Side-chain replacements in a minibinder against a bacterial 8-oxo-dGTP diphosphatase

The target, a bacterial 8-oxo-dGTP diphosphatase, has the sequence: MFFVATGLLFDKNNRLLIYLRDDKPTISFPNHWDLFGGIIEEGESPEYALVREVKEEIGIDLISYYKFREYYSDSEDRPNWKYVFFAKIDYLPEELILNEGQRLTSINLKERFNYKFANILGRIIDDFANSELYCNYILKKA

The starting design, an 80-residue minibinder, has the sequence: SEEEVLFMKLVAKDELKQFSELVSQIEDPEKKKALYERYQQQLQNSAKRFIANGFSEEEAEEELKKALKKLEEIYEAALQ

In silico complex, binder last:
């Protein structure tokens, strides 16, 4: 079993950042939409893994983030455990450089059903969309 | 502030709900204990994160104490 840190990152307009995975036969879920994050390395906390992967993937230093939930998944080739976090970031997609994958966009969560997500991410996004955290933290206007 | 306390309560509520769901799926008491200890640390880490992000230390510590008490209650019930 391997472990993954995953981020529900919301941009300046409170839209969820997602990216399109490469269309390669050598990876799982080619050409599916994904969230930022990655494999937690040996001796690394889920928090450090999240921050490291977000920096590597879109070049930002993630500072303010919070725990959402944990998920078991066997929808990939191997069973894995996901630590899911959420955060607001002070960026729009056009201000970011995507270092892996085909392209980056952001979506209103009402649009989530228009996108084909990798593994169990559609369920994770749906759970967050229906949570009190989404309406009280992401949607609440300052 | 009241808004910050509400947010801290909501984060803790989700962590406690998930602990309850996960611990109910475990039969081995030693694995239940390991999960309990891990969630104690997760609640402590959440409180540290709140403080690092500018939340009141006093309010974050009070909400942590409440959450740890609830976590213990859920754990003890799961041992029955």
């Amino acid at each position: 079993m391997f472990f993954v840190a995953t981020g529900l990152l919301f941009d300046k307009n409170n839209r969820l950042l997602i990216y399109l995975r490469d269309d390669k036969p050598t990876i799982s879920f080619p050409n599916h939409w994904d969230l930022f994050g990655g494999i937690i390395e040996e001796g690394e906390s889920p928090e450090y893994a999240l921050v490291r992967e977000v920096k590597e993937e879109i070049g930002i230093d993630l500072i303010s983030y919070y725990k959402f939930r944990e998920y078991y998944s066997d929808s990939e080739d191997r069973p894995n455990w996901k630590y899911v976090f959420f955060a607001k970031i002070d960026y729009l997609p056009e201000e970011l450089i995507l270092n892996e994958g085909q392209r980056l966009t952001s979506i209103n969560l009402k649009e989530r059903f228009n996108y084909k997500f990798a593994n169990i991410l559609g369920r994770i996004i749906d759970d967050f969309a229906n949570s009190e955290l989404y309406c009280n933290y992401i949607l609440k206007k300052a | 502030s009241e808004e910050e306390v509400l947010f801290m309560k909501l984060v803790a509520k989700d962590e406690l709900k998930q602990f309850s769901e996960l611990v109910s799926q475990i039969e081995d008491p030693e694995k239940k204990k390991a999960l309990y200890e891990r969630y104690q640390q997760q609640l402590q880490n959440s409180a540290k994160r709140f403080i690092a992000n500018g939340f009141s230390e006093e309010e974050a510590e009070e909400e942590l104490k409440k959450a740890l008490k609830k976590l213990e209650e859920i754990y003890e019930a799961a041992l029955q």

The site on the target comprises a strand running from Tyr66 to Glu70, the loop that precedes it, the strand residues Trp81, Tyr83 and Phe86, and a helix bearing Glu132, Leu133, Asn136 and Tyr137. It mixes aromatic and aliphatic surfaces with charges of both signs. The binder meets it with two helices, the first using positions between 3 and 22 and the second positions between 38 and 53.

All structures and binding effects described here are computed, and experiments would be needed to confirm them. Each step makes one replacement in the template, meaning the best design so far, and is judged against that template.

The first step changes binder Gln18 to Asn, and computed binding goes up sharply. Glutamine lies against target Arg69 and Glu70 and forms a hydrogen bond to the Glu70 backbone. Asparagine, one methylene shorter, keeps that bond and the Arg69 contact, while binder Tyr39 now rests against Glu70 and binder Asp14 against target Leu133. The shorter amide may let its neighbours settle closer to the target. The Asn18 design becomes the template.

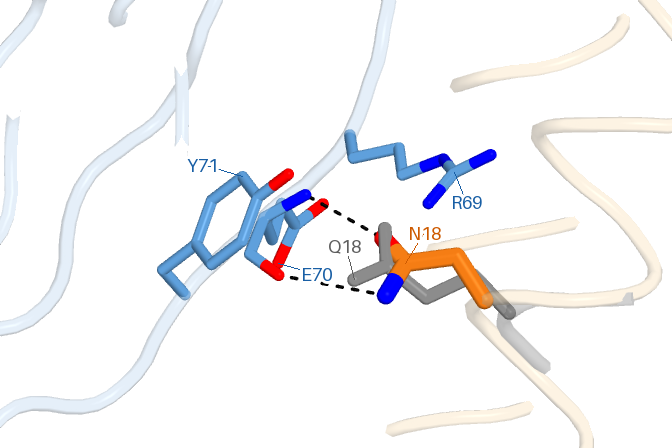
Binder Gln18 (gray) to Asn (orange), with target Arg69, Glu70 and Tyr71 in blue. Only one of the repeated predictions is pictured each time, with dashes for its possible hydrogen bonds; only those that persist from model to model count as bonds in the text.

With the replacement of Arg38 to Leu in the binder's second helix, the modelled interaction gets much weaker. Arginine forms a salt bridge with target Glu70 and leans on target Tyr83. The leucine variant cannot be placed reliably on the target, so its contacts are unknown, although the loss of a polar partner for Glu70 is a plausible cause. The template keeps Arg38.

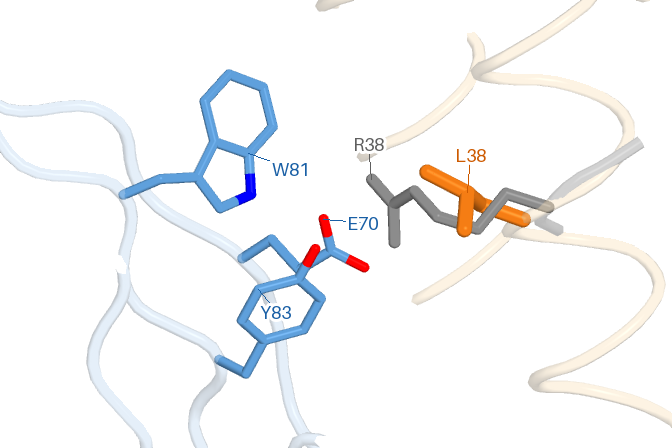
Arg38 to Leu, with the variant superimposed on the earlier design's pose beside target Glu70, Trp81 and Tyr83.

Further along that helix, binder Arg49 to Ser makes computed binding go down. Arginine both hydrogen bonds to target Tyr65 and lies against it, whereas serine offers only a hydrogen bond to its backbone. The small side chain probably covers too little of this loop, and it is not retained.

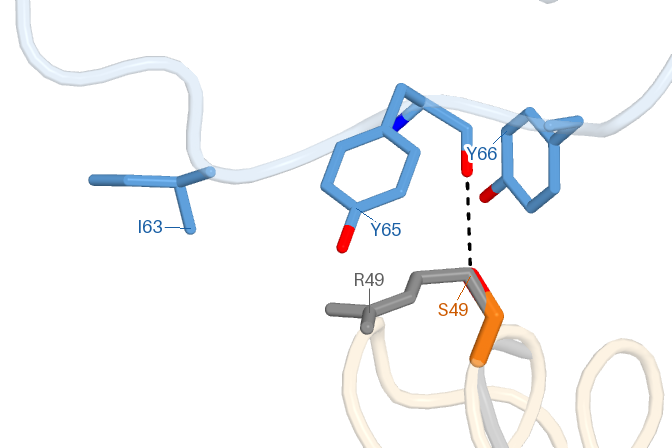
Arg49 to Ser, near target Ile63, Tyr65 and Tyr66.

The next step takes binder Arg38 to Val, and computed binding goes down steeply. Valine only grazes target Glu70, replacing neither the salt bridge nor the contact with target Tyr83. Binder Leu35 gains a contact with target Trp81, but binder Glu3 loses its salt bridge to target Lys140. As with leucine, a hydrocarbon side chain seems a poor match for the carboxylate of Glu70.

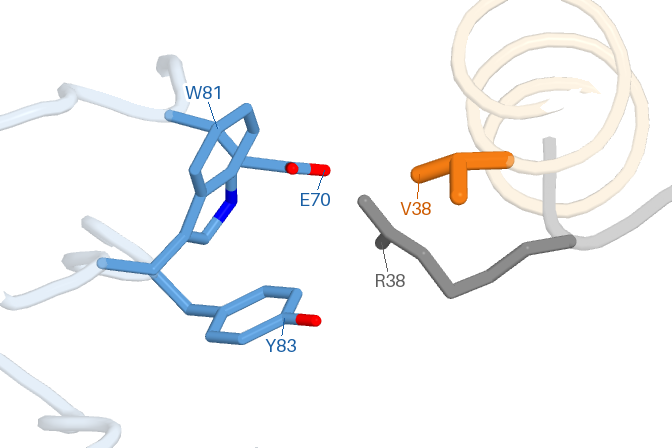
Arg38 to Val, with target Glu70, Trp81 and Tyr83.

In the binder's first helix, Phe7 to His leaves the modelled interaction far weaker. Phenylalanine occupies a hydrophobic patch formed by target Tyr66, Phe86, Leu133 and Tyr137, and histidine reaches all of these except Leu133. New contacts from binder Leu10, Val11 and Arg49, to target Leu133, Phe86 and Glu47 respectively, do not compensate. The likely cost is that of burying a polar ring among nonpolar surfaces.

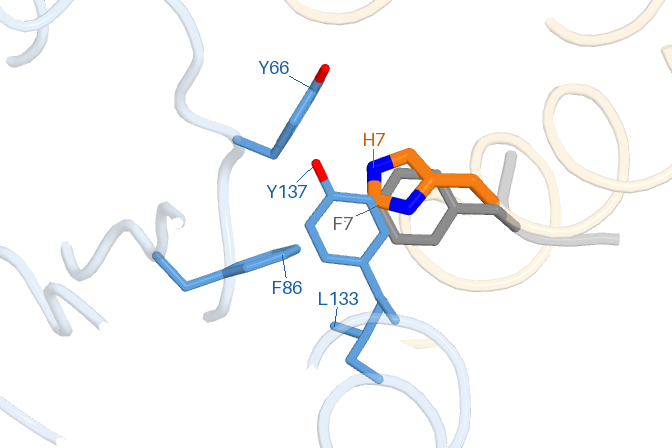
Phe7 to His, among target Tyr66, Phe86, Leu133 and Tyr137.

Binder Leu10 to Pro sends computed binding down by a large margin. Leucine sits against Glu132 and Asn136 of the target helix, and the proline variant yields no trustworthy bound arrangement to compare with it. Proline lacks the amide hydrogen needed for helical hydrogen bonding, so the damage may extend to the shape of the binder's helix.

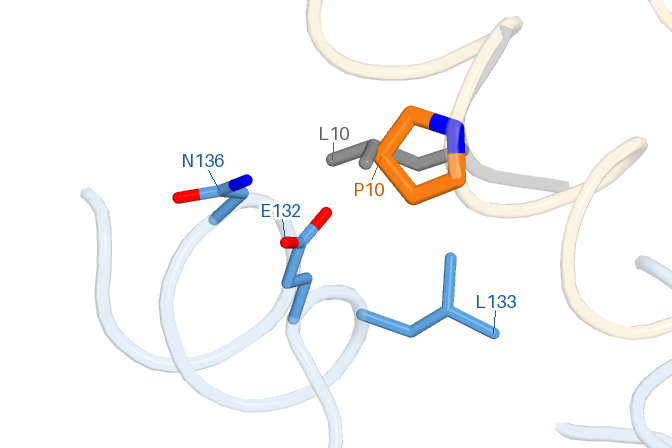
Leu10 to Pro, beside target Glu132, Leu133 and Asn136.

When binder Glu15 is changed to Pro, the modelled interaction again gets much weaker. Glutamate lies alongside target Lys67 and pairs with its charge. The variant's position on the target is uncertain, but proline cannot form that salt bridge and probably distorts the middle of the helix. Neither proline enters the template.

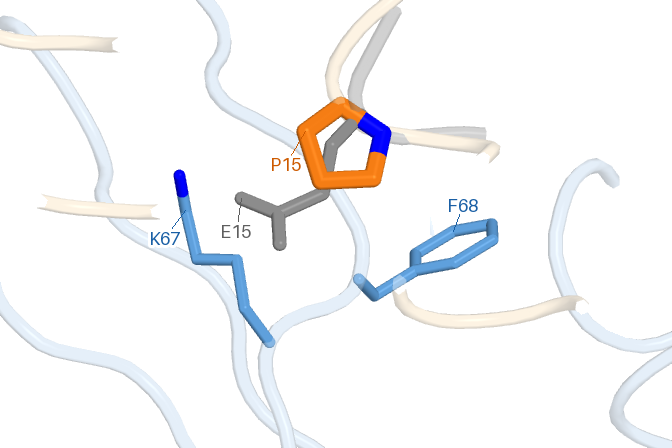
Glu15 to Pro, with the variant overlaid on the earlier design's pose near target Lys67 and Phe68.

Binder Arg49 to Asp follows, and computed binding goes down markedly. Aspartate makes only marginal contact with target Tyr65, where arginine supplies both packing and a hydrogen bond. It is short, like serine, but lacks the bond that serine makes and also reverses the charge, either of which could account for the larger penalty.

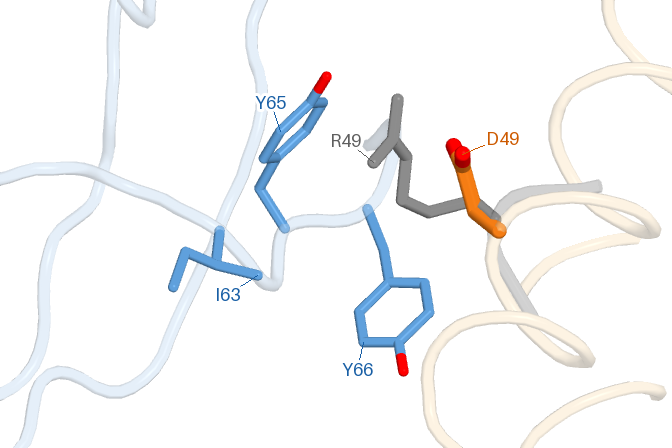
Arg49 to Asp, with target Ile63, Tyr65 and Tyr66.

Changing binder Phe7 to Met gives a weaker modelled interaction. Methionine still meets target Tyr66, Phe86 and Tyr137, but not Leu133. Binder Leu10 takes up Leu133 and binder Val11 reaches Phe86, while the salt bridge from binder Glu3 to target Lys140 disappears. Being nonpolar may explain why methionine costs less than histidine, and being flexible why it falls short of phenylalanine, which stays.

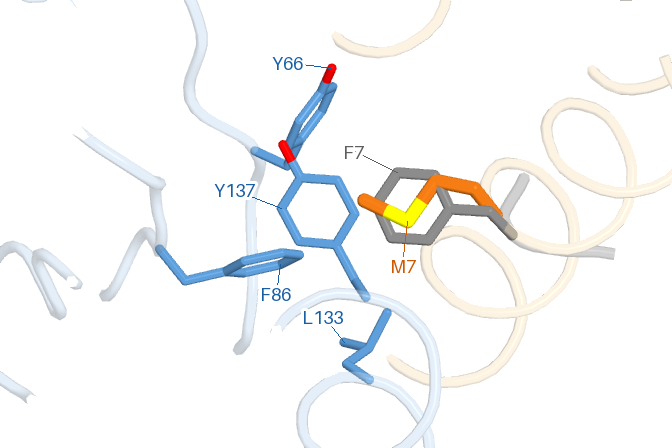
Phe7 to Met, with target Tyr66, Phe86, Leu133 and Tyr137.

After the replacement of binder Asn18 to Tyr, computed binding goes down. Tyrosine remains against target Arg69 but gives up the hydrogen bond to the target Glu70 backbone. Contacts also shift elsewhere: binder Glu3, Phe7 and Glu15 lose interactions with target Lys140, Leu133 and Lys67 respectively, while binder Arg38 gains target Trp81 and binder Asn53 bonds to the target Tyr65 backbone. This pattern suggests that the bulky ring displaces the first helix. Asn18 is kept.

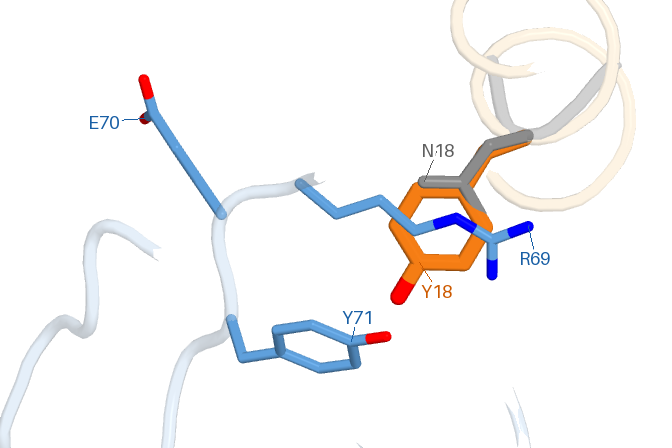
Asn18 to Tyr, with the old binder superimposed on the new pose beside target Arg69, Glu70 and Tyr71.

In a loop of the binder, Phe55 to Leu makes the modelled interaction weaker. The phenyl ring touches target Tyr66 in the current template, whereas leucine finds no lasting contact with the target. The ring's reach appears useful even outside the two helices, and the template is unchanged.

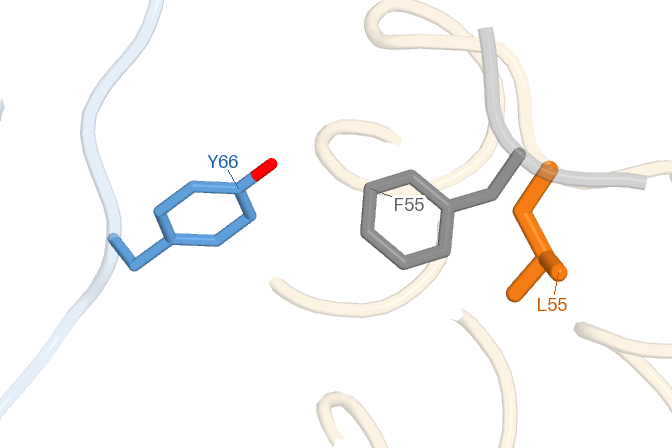
Phe55 to Leu, near target Tyr66.

Binder Leu22 to Phe leaves computed binding about level. Both side chains rest on target Trp81, and phenylalanine also reaches target Glu70. Binder Gln42 exchanges its contact with target Lys67 for a hydrogen bond to Glu70, and binder Leu10 gains target Leu133. The added contacts bring no clear predicted benefit, so Leu22 remains.

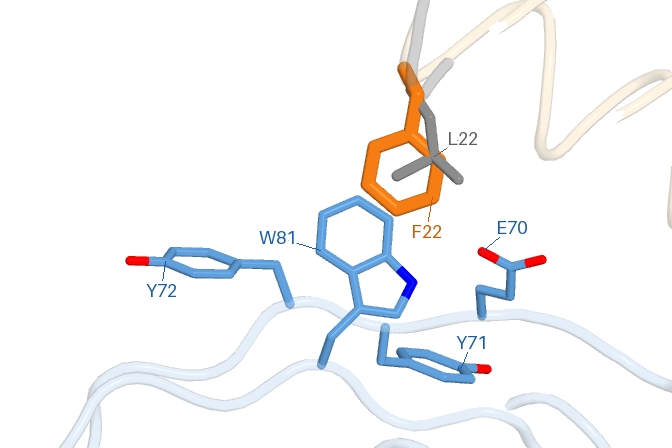
Leu22 to Phe, with target Glu70, Tyr71, Tyr72 and Trp81.

With binder Lys13 to Asn, the modelled interaction is essentially unchanged. The salt bridge to target Glu132 is lost, and asparagine makes no persistent contact in its place. This ion pair may be worth little because water solvates the separated charges nearly as well. The template retains lysine.

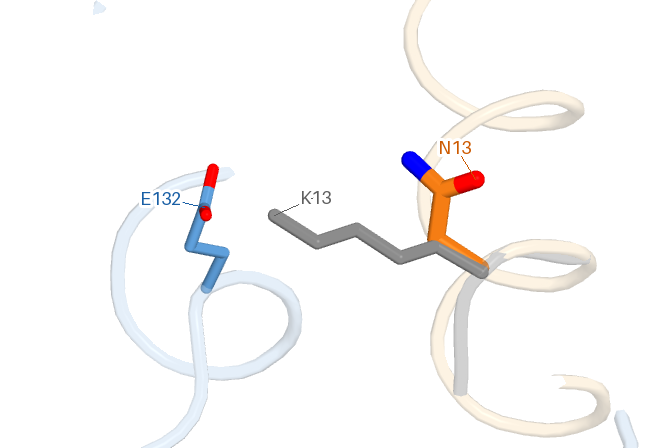
Lys13 to Asn, beside target Glu132.

Binder Asp14 to Glu makes the modelled interaction stronger. Both acids form a salt bridge with target Arg69 and lie against target Phe68 and Leu133. The visible differences are elsewhere, as binder Glu21 now also pairs with Arg69 and binder Glu3 parts from target Lys140. The extra methylene may allow Arg69 to sit where both glutamates can reach it. Glu14 joins Asn18 in the template.

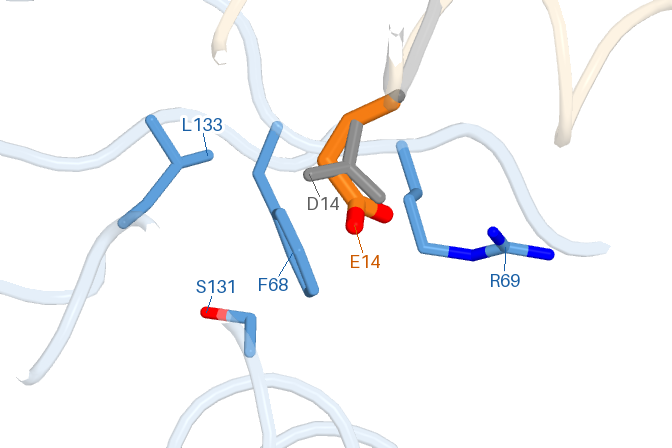
Asp14 to Glu, with target Phe68, Arg69, Ser131 and Leu133.

On this template, binder Arg38 to Asn holds computed binding roughly steady. A hydrogen bond to target Glu70 replaces the salt bridge. Binder Gln42 leaves target Lys67 and takes over the contact with target Tyr83, binder Leu35 meets target Trp81, and binder Tyr39 loses its hydrogen bond to Glu70. Set beside leucine and valine, this suggests that position 38 needs polarity more than charge, although those replacements were made in the earlier template. Arg38 stays.

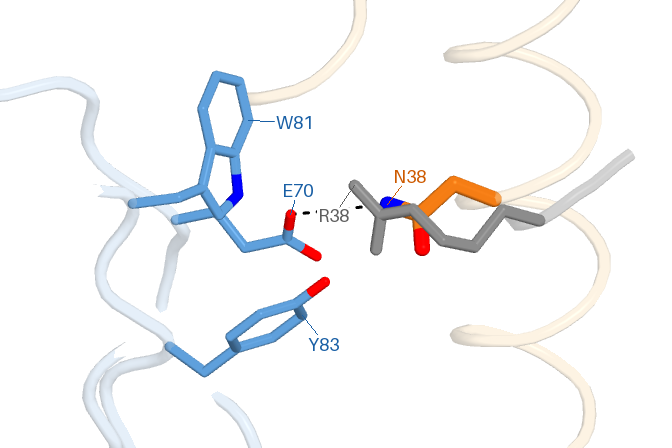
Arg38 to Asn, near target Glu70, Trp81 and Tyr83.

Taking binder Phe7 to Leu makes little difference to the modelled interaction. Leucine contacts target Tyr66, Phe86 and Tyr137 but misses Leu133. Binder Val11 and Arg49 gain target Phe86 and Glu47 respectively, and binder Leu10 loses target Asn136. Histidine and methionine touch the same residues as leucine, so those contacts do not explain the differing outcomes. A nonpolar side chain of limited flexibility may be what matters, though the template also differs. Phe7 is retained.

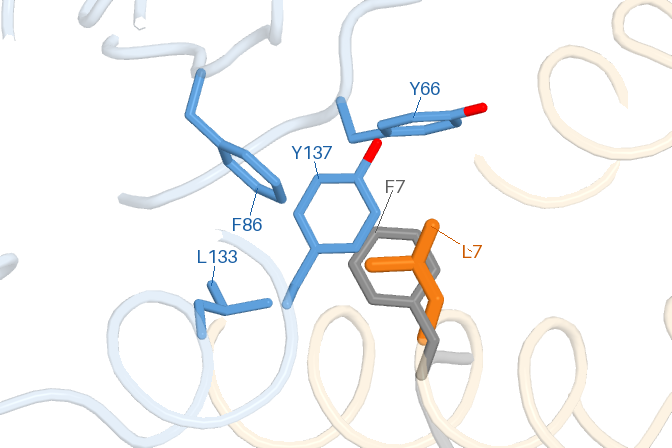
Phe7 to Leu, among target Tyr66, Phe86, Leu133 and Tyr137.

For binder Tyr39 to Phe, computed binding stays about the same. Removing the hydroxyl ends the hydrogen bond to target Glu70, but the ring still lies against that residue. Binder Leu35 and Arg38 gain target Trp81, binder Glu3 regains target Lys140, and binder Gln42 loses target Lys67. The hydroxyl is apparently either dispensable or compensated for, and the template keeps tyrosine.

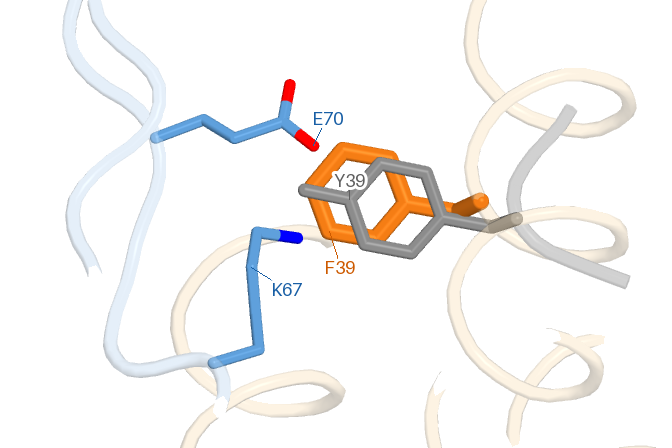
Tyr39 to Phe, with target Lys67 and Glu70.

When binder Arg49 is changed to Phe, computed binding goes down. In this template arginine hydrogen bonds to target Tyr65 and lies across both Tyr65 and Tyr66, while phenylalanine keeps only the packing against Tyr65. Binder Asn53 also loses its hydrogen bond to Tyr66, and binder Gln42 its contact with target Lys67. Together with serine and aspartate, this suggests that the position benefits from reach and hydrogen bonding combined.

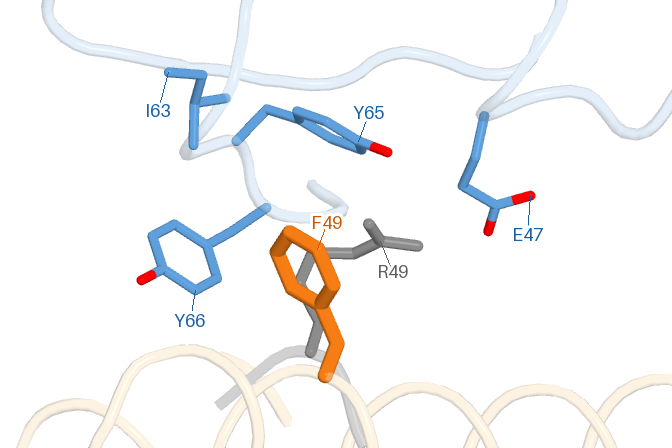
Arg49 to Phe, near target Glu47, Ile63, Tyr65 and Tyr66.

The best design overall carries Gln18 to Asn and Asp14 to Glu. Its modelled interaction is far stronger than that of the starting design, and its interface is predicted with confidence.

Its sequence is: SEEEVLFMKLVAKEELKNFSELVSQIEDPEKKKALYERYQQQLQNSAKRFIANGFSEEEAEEELKKALKKLEEIYEAALQ

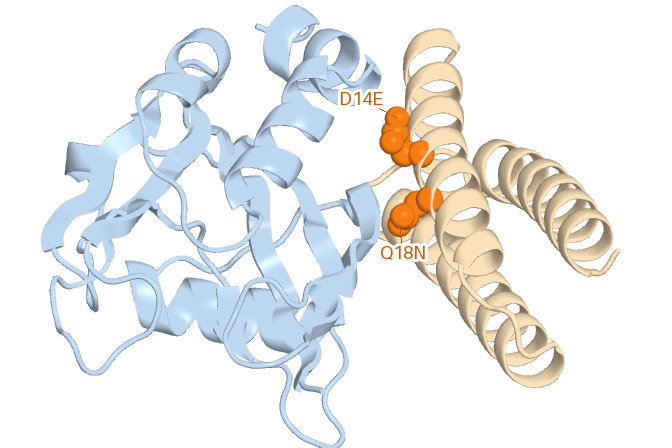
The whole final complex, with the target in pale blue, the binder in pale orange and the replaced side chains, Glu14 and Asn18, as orange spheres.

The predictions favor a binder that gives target Arg69 and Glu70 polar partners of the right length. On the binder, this means a short amide at position 18 to bond with the Glu70 backbone, glutamate at 14 to pair with Arg69, and a hydrogen bond donor such as arginine or asparagine at 38. They also favor phenylalanine or leucine at position 7, facing the hydrophobic patch around target Phe86, arginine at 49 against target Tyr65, and phenylalanine over leucine at 55. Binder positions 13, 22 and 39 each tolerate the one replacement tried. The choices to avoid are proline within the first helix, aliphatic side chains at 38, histidine or methionine at 7, a bulky ring at 18, and short or purely aromatic side chains at 49.